Researcher: The site's most distinctive residue is a loop glycine whose backbone hydrogen-bonds to both helices of our starting minibinder. The target is a C_GCAxxG_C_C family protein from an Armatimonadota bacterium.

Target: MPMSDLNAREIALTRFAEKFNCAEAVLLGLAEANGFKCGCIPRIATGFGGGFAGCGEVCGAVAGAVMALGLKFGRERADDLESKSLVSGKVQSLMDAFQEEFGSVLCVDLTGCVTRTPEGMAEAKARDLHNTFCPKFVAFAAEVTQKMIESE

Starting binder: SIAEMRREMRKALRREIVPENREIQRKLRAMERRGGEDPEQDARDAARVAALRAQVRERAALIDLLE

Folding the sequences together gives this model.
């Protein structure tokens, strides 16, 4: 199937399979599906993989989705309180949905691995998390977020 | 429905993984803090981590079967 026929979830999974990290993949999937054009994509997402560069913090798939919500609904002026409130509500809904589905938003809670450490990297590689485990998070974050974009 | 039961079972398994992973990190941090000063406790903690990682892998495999 040509990329032009893929939805955000399918594009995100394709980019993740090309070895972009989870934040980059979700941001690319949502941006490509919705026509968001920015020379900053996916560069602004690179540092968020592995829960902030392997620190086990917020899942990169969630971070990528938050960046995409910013591209669609974000503000450019500090006094635009309506856009600030709208984006905050959508991000909170995304965090709640992800928490309900997976039990945590943190990479370390989901994977058991802090990949900035040698032990965590070895375990992540032994389980092949990129190919066998983390695609679920990429798919879910892209899908839920795409629905939020479409509902406006 | 069967699809709803599968989804709820996957959610339950994923939720069991979170506390297991948190315990793994607690043990690894405790071993690091001791710096090798209690090798018997380090051995017990390492065995517990290995058991927890086996449980996490088993639950992850069960989730895949329910997909």
């Amino acid at each position: 199937m040509p990329m032009s026929d893929l939805n955000a979830r399918e594009i995100a999974l394709t980019r993740f399979a090309e070895k972009f990290n989870c934040a980059e993949a979700v941001l690319l999937g949502l941006a490509e599906a919705n026509g968001f054009k920015c020379g900053c994509i996916p560069r602004i997402a690179t540092g968020f993989g592995g829960g902030f560069a392997g620190c086990g913090e917020v899942c990169g798939a969630v971070a990528g989705a938050v960046m995409a919500l910013g591209l669609k609904f974000g503000r450019e002026r500090a006094d635009d309180l309506e856009s600030k409130s709208l984006v905050s509500g959508k991000v909170q809904s995304l965090m709640d949905a992800f928490q309900e589905e997976f039990g945590s938003v943190l990479c370390v809670d989901l994977t058991g691995c802090v990949t900035r450490t040698p032990e965590g990297m070895a375990e992540a590689k032994a389980r092949d998390l990129h190919n066998t485990f983390c695609p679920k998070f990429v798919a879910f974050a892209a899908e839920v977020t795409q629905k939020m974009i479409e509902s406006e | 429905s069967i699809a709803e039961m599968r989804r709820e079972m996957r959610k339950a398994l994923r939720r069991e993984i979170v506390p297991e992973n948190r315990e793994i990190q607690r043990k690894l941090r405790a071993m690091e803090r001791r710096g090798g000063e209690d090798p018997e406790q380090d051995a017990r903690d390492a065995a517990r981590v290995a058991a927890l990682r086996a449980q996490v892998r088993e639950r992850a495999a069960l989730i895949d079967l329910l997909e």

Modeller: That is the target's Gly112. Every structure and outcome here is computed, not measured.

Researcher: What does mutating binder Gln25 to Asn, in helix 1, do?

Modeller: It comes out level with the starting design in the prediction. Asn still rests against target Val108 but loses the hydrogen bond to Gly112, which therefore seems dispensable.

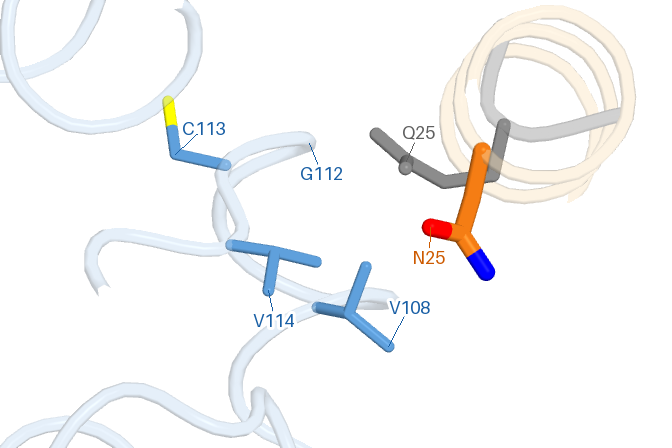
Gln25 to Asn near target Val108 and Gly112, with the old side chain gray, the new orange and target residues blue. Dashes in these pictures mark polar contacts in a single prediction; the text follows the consensus of the predictions, so the two can differ.

Researcher: And Arg14 to Val with Lys27 to Leu, both in helix 1?

Modeller: The pair comes out far ahead in the prediction and becomes the incumbent. Val14 keeps touching target Phe102, while binder Arg10 takes over the salt bridge to Glu101 and binder Ile17 meets Phe133. Position 27 has no steady target contact either way. A nonpolar residue may suit this aromatic patch, but neither mutation is isolated.

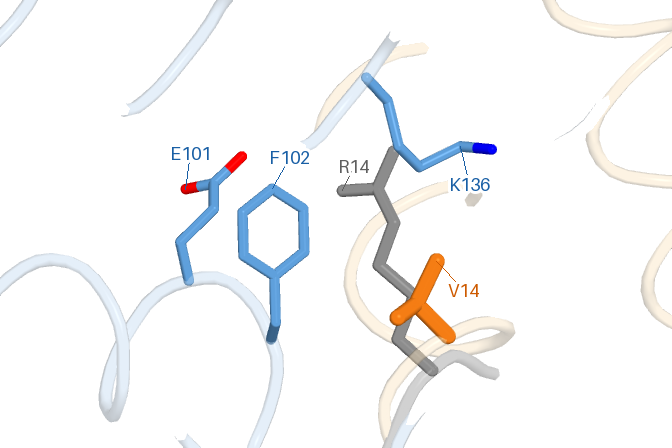
Arg14 to Val beside target Glu101 and Phe102.

Researcher: What about Gln25 to Asn with Arg53 to Leu, in helix 2?

Modeller: That comes out far behind in the prediction. Arg53 hydrogen-bonds to the target's Gly112 backbone, pairs with Glu119 and lies against Glu123; Leu does none of this. Asn25 only grazes Val108 and Gly112. Since Asn25 alone was neutral earlier, I suspect the lost arginine.

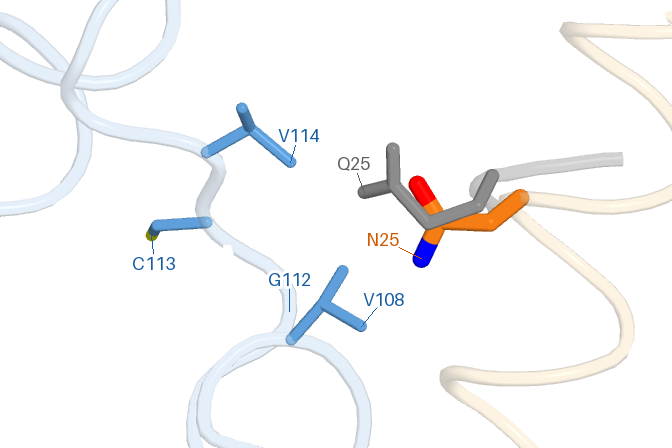
Gln25 to Asn near target Val108 and Gly112.

Researcher: How does Asn21 to His, in helix 1, fare?

Modeller: In the prediction it falls far behind, and its placement is uncertain. Asn21 hydrogen-bonds to the backbone of target Asp109 and Leu110 and nestles against Gly112. A bulkier ring probably cannot reproduce that fit.

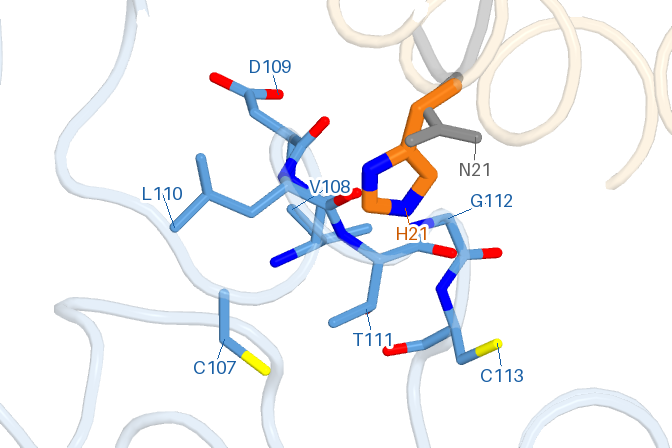
Asn21 to His, laid onto the earlier pose, near target Asp109, Leu110 and Gly112.

Researcher: And Gln25 to Ile?

Modeller: The predicted result is a tie, so Gln stays. Like Asn, Ile retains the contact with target Val108 and gives up the Gly112 hydrogen bond.

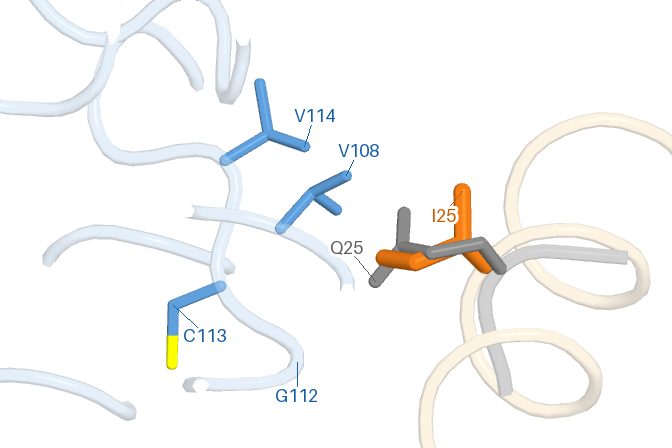
Gln25 to Ile near target Val108 and Gly112.

Researcher: Suppose Arg53 and Arg57, both in helix 2, become Val?

Modeller: The prediction puts that far behind. Val53 only brushes target Glu123, and Val57 still touches Arg127 but cannot form a salt bridge with Glu123. These acidic residues likely need positive partners.

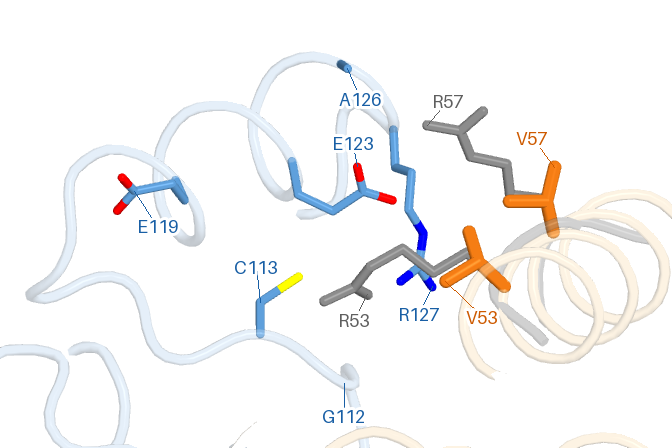
Arg53 to Val and Arg57 to Val near target Glu119, Glu123 and Arg127.

Researcher: What of Asn21 to Tyr with Arg53 to Lys?

Modeller: Together they come out far behind in the prediction, with no reliable pose. Both original residues hydrogen-bond to the target's backbone. Tyr may crowd the loop, as His may, so this round cannot tell us whether Lys could replace Arg.

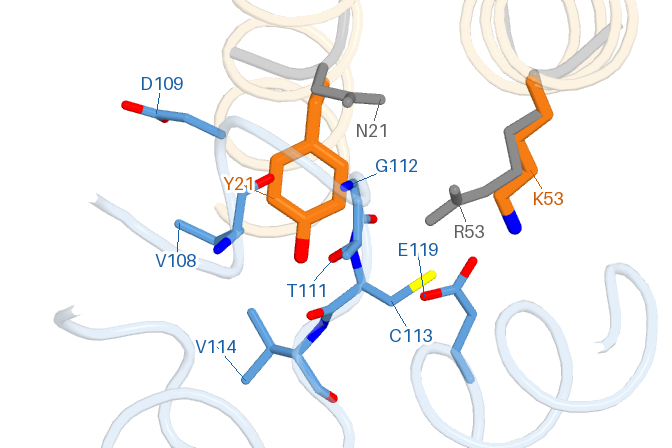
Asn21 to Tyr and Arg53 to Lys, laid onto the earlier pose, near target Asp109, Gly112 and Glu119.

Researcher: How about Ala60 to Glu, in helix 2?

Modeller: It lands far behind in the prediction. Glu keeps Ala's contact with target Phe133 and adds a salt bridge to Arg127, but binder Ile17 loses Phe133, and Lys11 and Arg15 pack less against the target. Charge beside the aromatic ring may unsettle the fit.

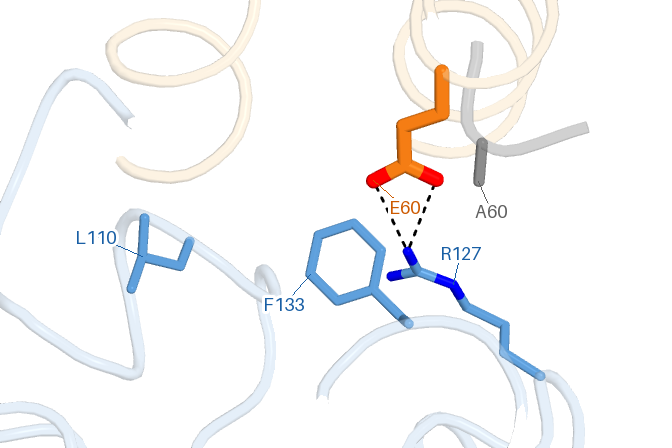
Ala60 to Glu near target Arg127 and Phe133.

Researcher: And Arg53 to Val with Arg57 to Asn?

Modeller: Again the variant comes out far behind in the prediction. Asn57 hydrogen-bonds to target Arg127, but the salt bridges to Glu119 and Glu123 and Arg53's backbone hydrogen bond are gone. A neutral polar group apparently cannot compensate.

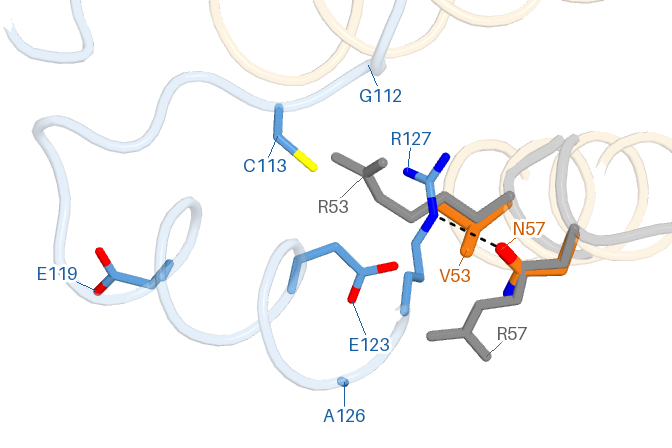
Arg53 to Val and Arg57 to Asn near target Glu119, Glu123 and Arg127.

Researcher: What happens with Arg7 to His in helix 1 and Arg59 to Lys in helix 2?

Modeller: They come out ahead in the prediction, and both carry forward. Neither arginine holds a steady target contact, nor does Lys59, but His7 lies against target Glu101 and hydrogen-bonds to it. That could explain the gain, though the mutations arrive together.

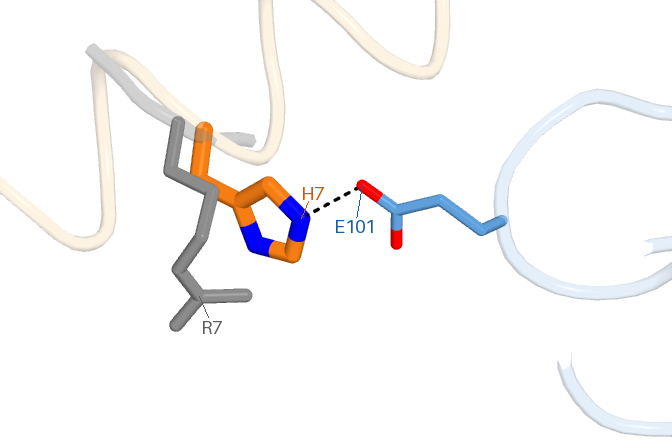
Arg7 to His beside target Glu101.

Researcher: Then His7 to Met?

Modeller: Met comes out behind in the prediction. It loses hold of target Glu101, which suggests that the ring's hydrogen bond and packing contribute.

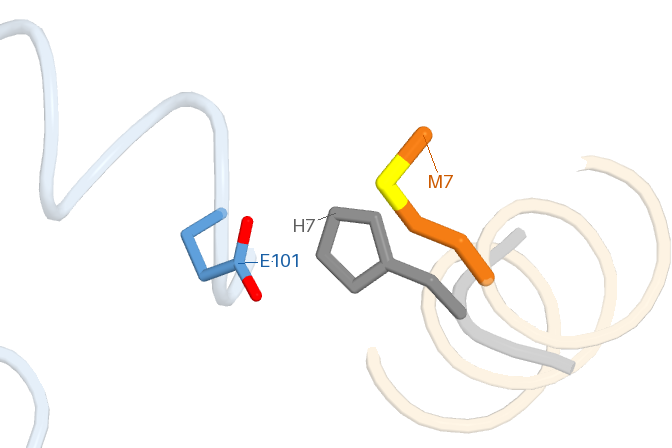
His7 to Met beside target Glu101.

Researcher: And Ala60 to Asp?

Modeller: The prediction leaves it behind the incumbent. Asp pairs with target Arg127 but gives up Phe133. With both acids, the new salt bridge seems not to repay replacing a small nonpolar residue.

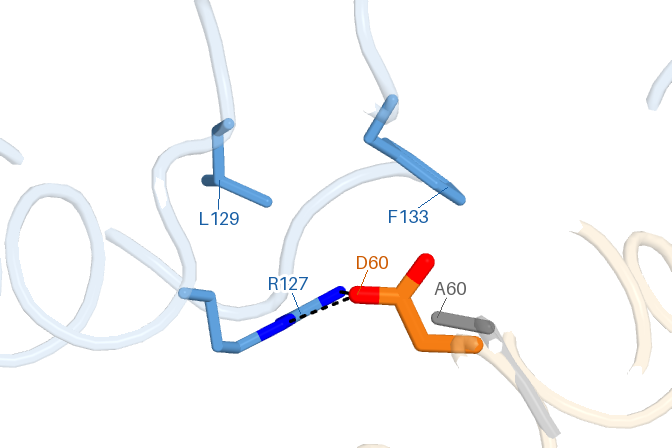
Ala60 to Asp near target Arg127 and Phe133.

Researcher: What does Val14 to Phe do?

Modeller: Phe comes out ahead in the prediction and joins the incumbent. Val touches only target Phe102, whereas the ring also reaches Phe133, Lys136 and Phe137, probably filling the aromatic patch better. Binder Ile63 and Asp64 also engage Lys136, although Arg10 loses its salt bridge to Glu101.

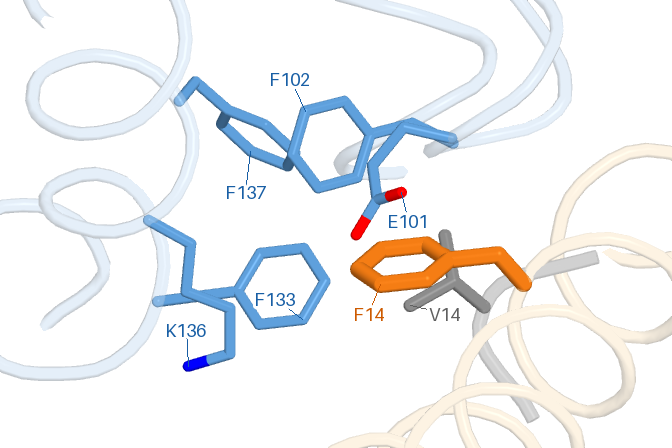
Val14 to Phe among target Phe102, Phe133, Lys136 and Phe137.

Researcher: And Pro19 to Ala, in helix 1?

Modeller: This comes out ahead in the prediction and is kept. Neither residue steadily touches the target, so contacts do not explain it. Ala may steady the helix by supplying the backbone NH that proline lacks.

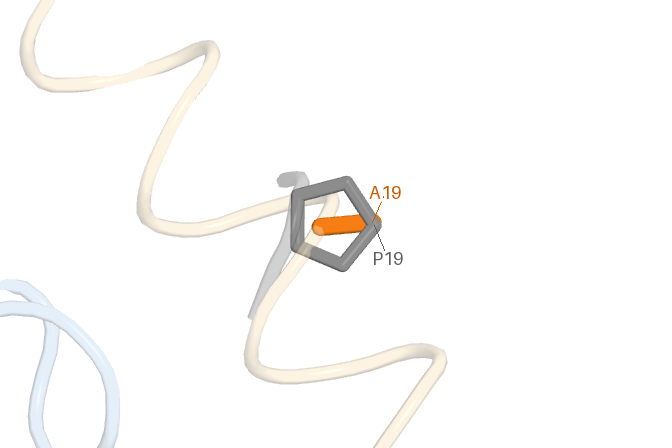
Pro19 to Ala, with no target residue close enough to draw.

Researcher: How does Gln25 to Met fare?

Modeller: It draws level in the prediction, and Gln remains. Met touches target Val114 as well as Val108 but drops the Gly112 hydrogen bond. This position appears tolerant.

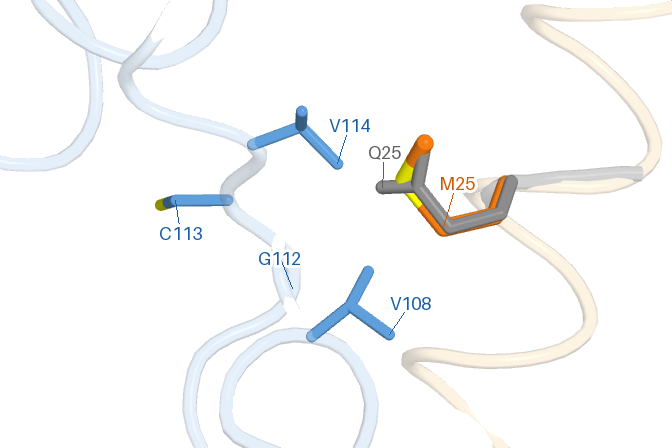
Gln25 to Met near target Val108, Gly112 and Val114.

Researcher: What about Val18 to Trp, in helix 1?

Modeller: Trp comes out behind in the prediction. Val sits against target Gly103, Ser104 and Asp109; Trp gains a hydrogen bond to Asp109 but loses the other contacts. It is probably too bulky to lie against this loop.

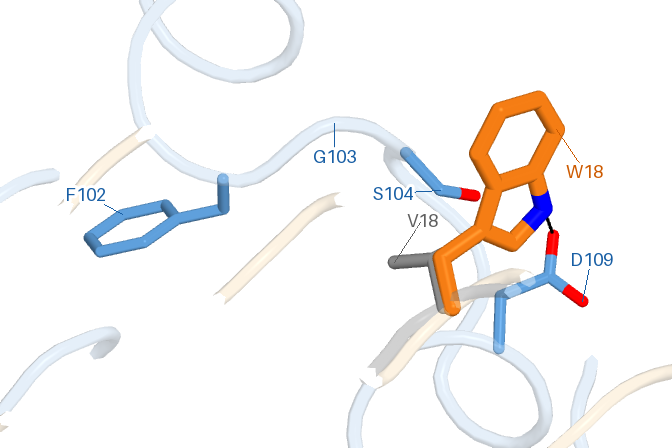
Val18 to Trp near target Gly103, Ser104 and Asp109.

Researcher: Which design is best overall?

Modeller: The one carrying Arg7 to His, Arg14 to Phe, Pro19 to Ala, Lys27 to Leu and Arg59 to Lys. It comes out far ahead of the start in the prediction, with a confidently modelled interface.

Final binder: SIAEMRHEMRKALFREIVAENREIQRLLRAMERRGGEDPEQDARDAARVAALRAQVREKAALIDLLE

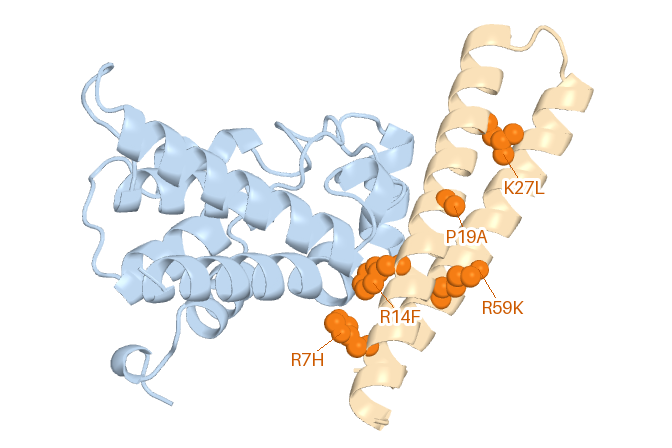
The final complex, with the target pale blue, the binder pale orange and side chains that differ from the start as orange spheres.

Researcher: So what does this target want from a binder?

Modeller: On helix 1, the predictions favor Phe14 against the target's phenylalanine cluster, compact Val18 against its loop, Asn21 for backbone hydrogen bonds and His7 beside Glu101. Binder Lys11, Arg15 and Arg22 pair with target Glu100 and Asp109, though no round changes them. Position 25 accepts several side chains, and Ala is preferred to Pro at 19.

On helix 2, they favor Arg53 and Arg57 facing target Glu119 and Glu123, although neither is changed alone, and small, nonpolar Ala60 against Phe133. They argue against bulky rings at 18 or 21, acids at 60, and removing the positive charge opposite those glutamates.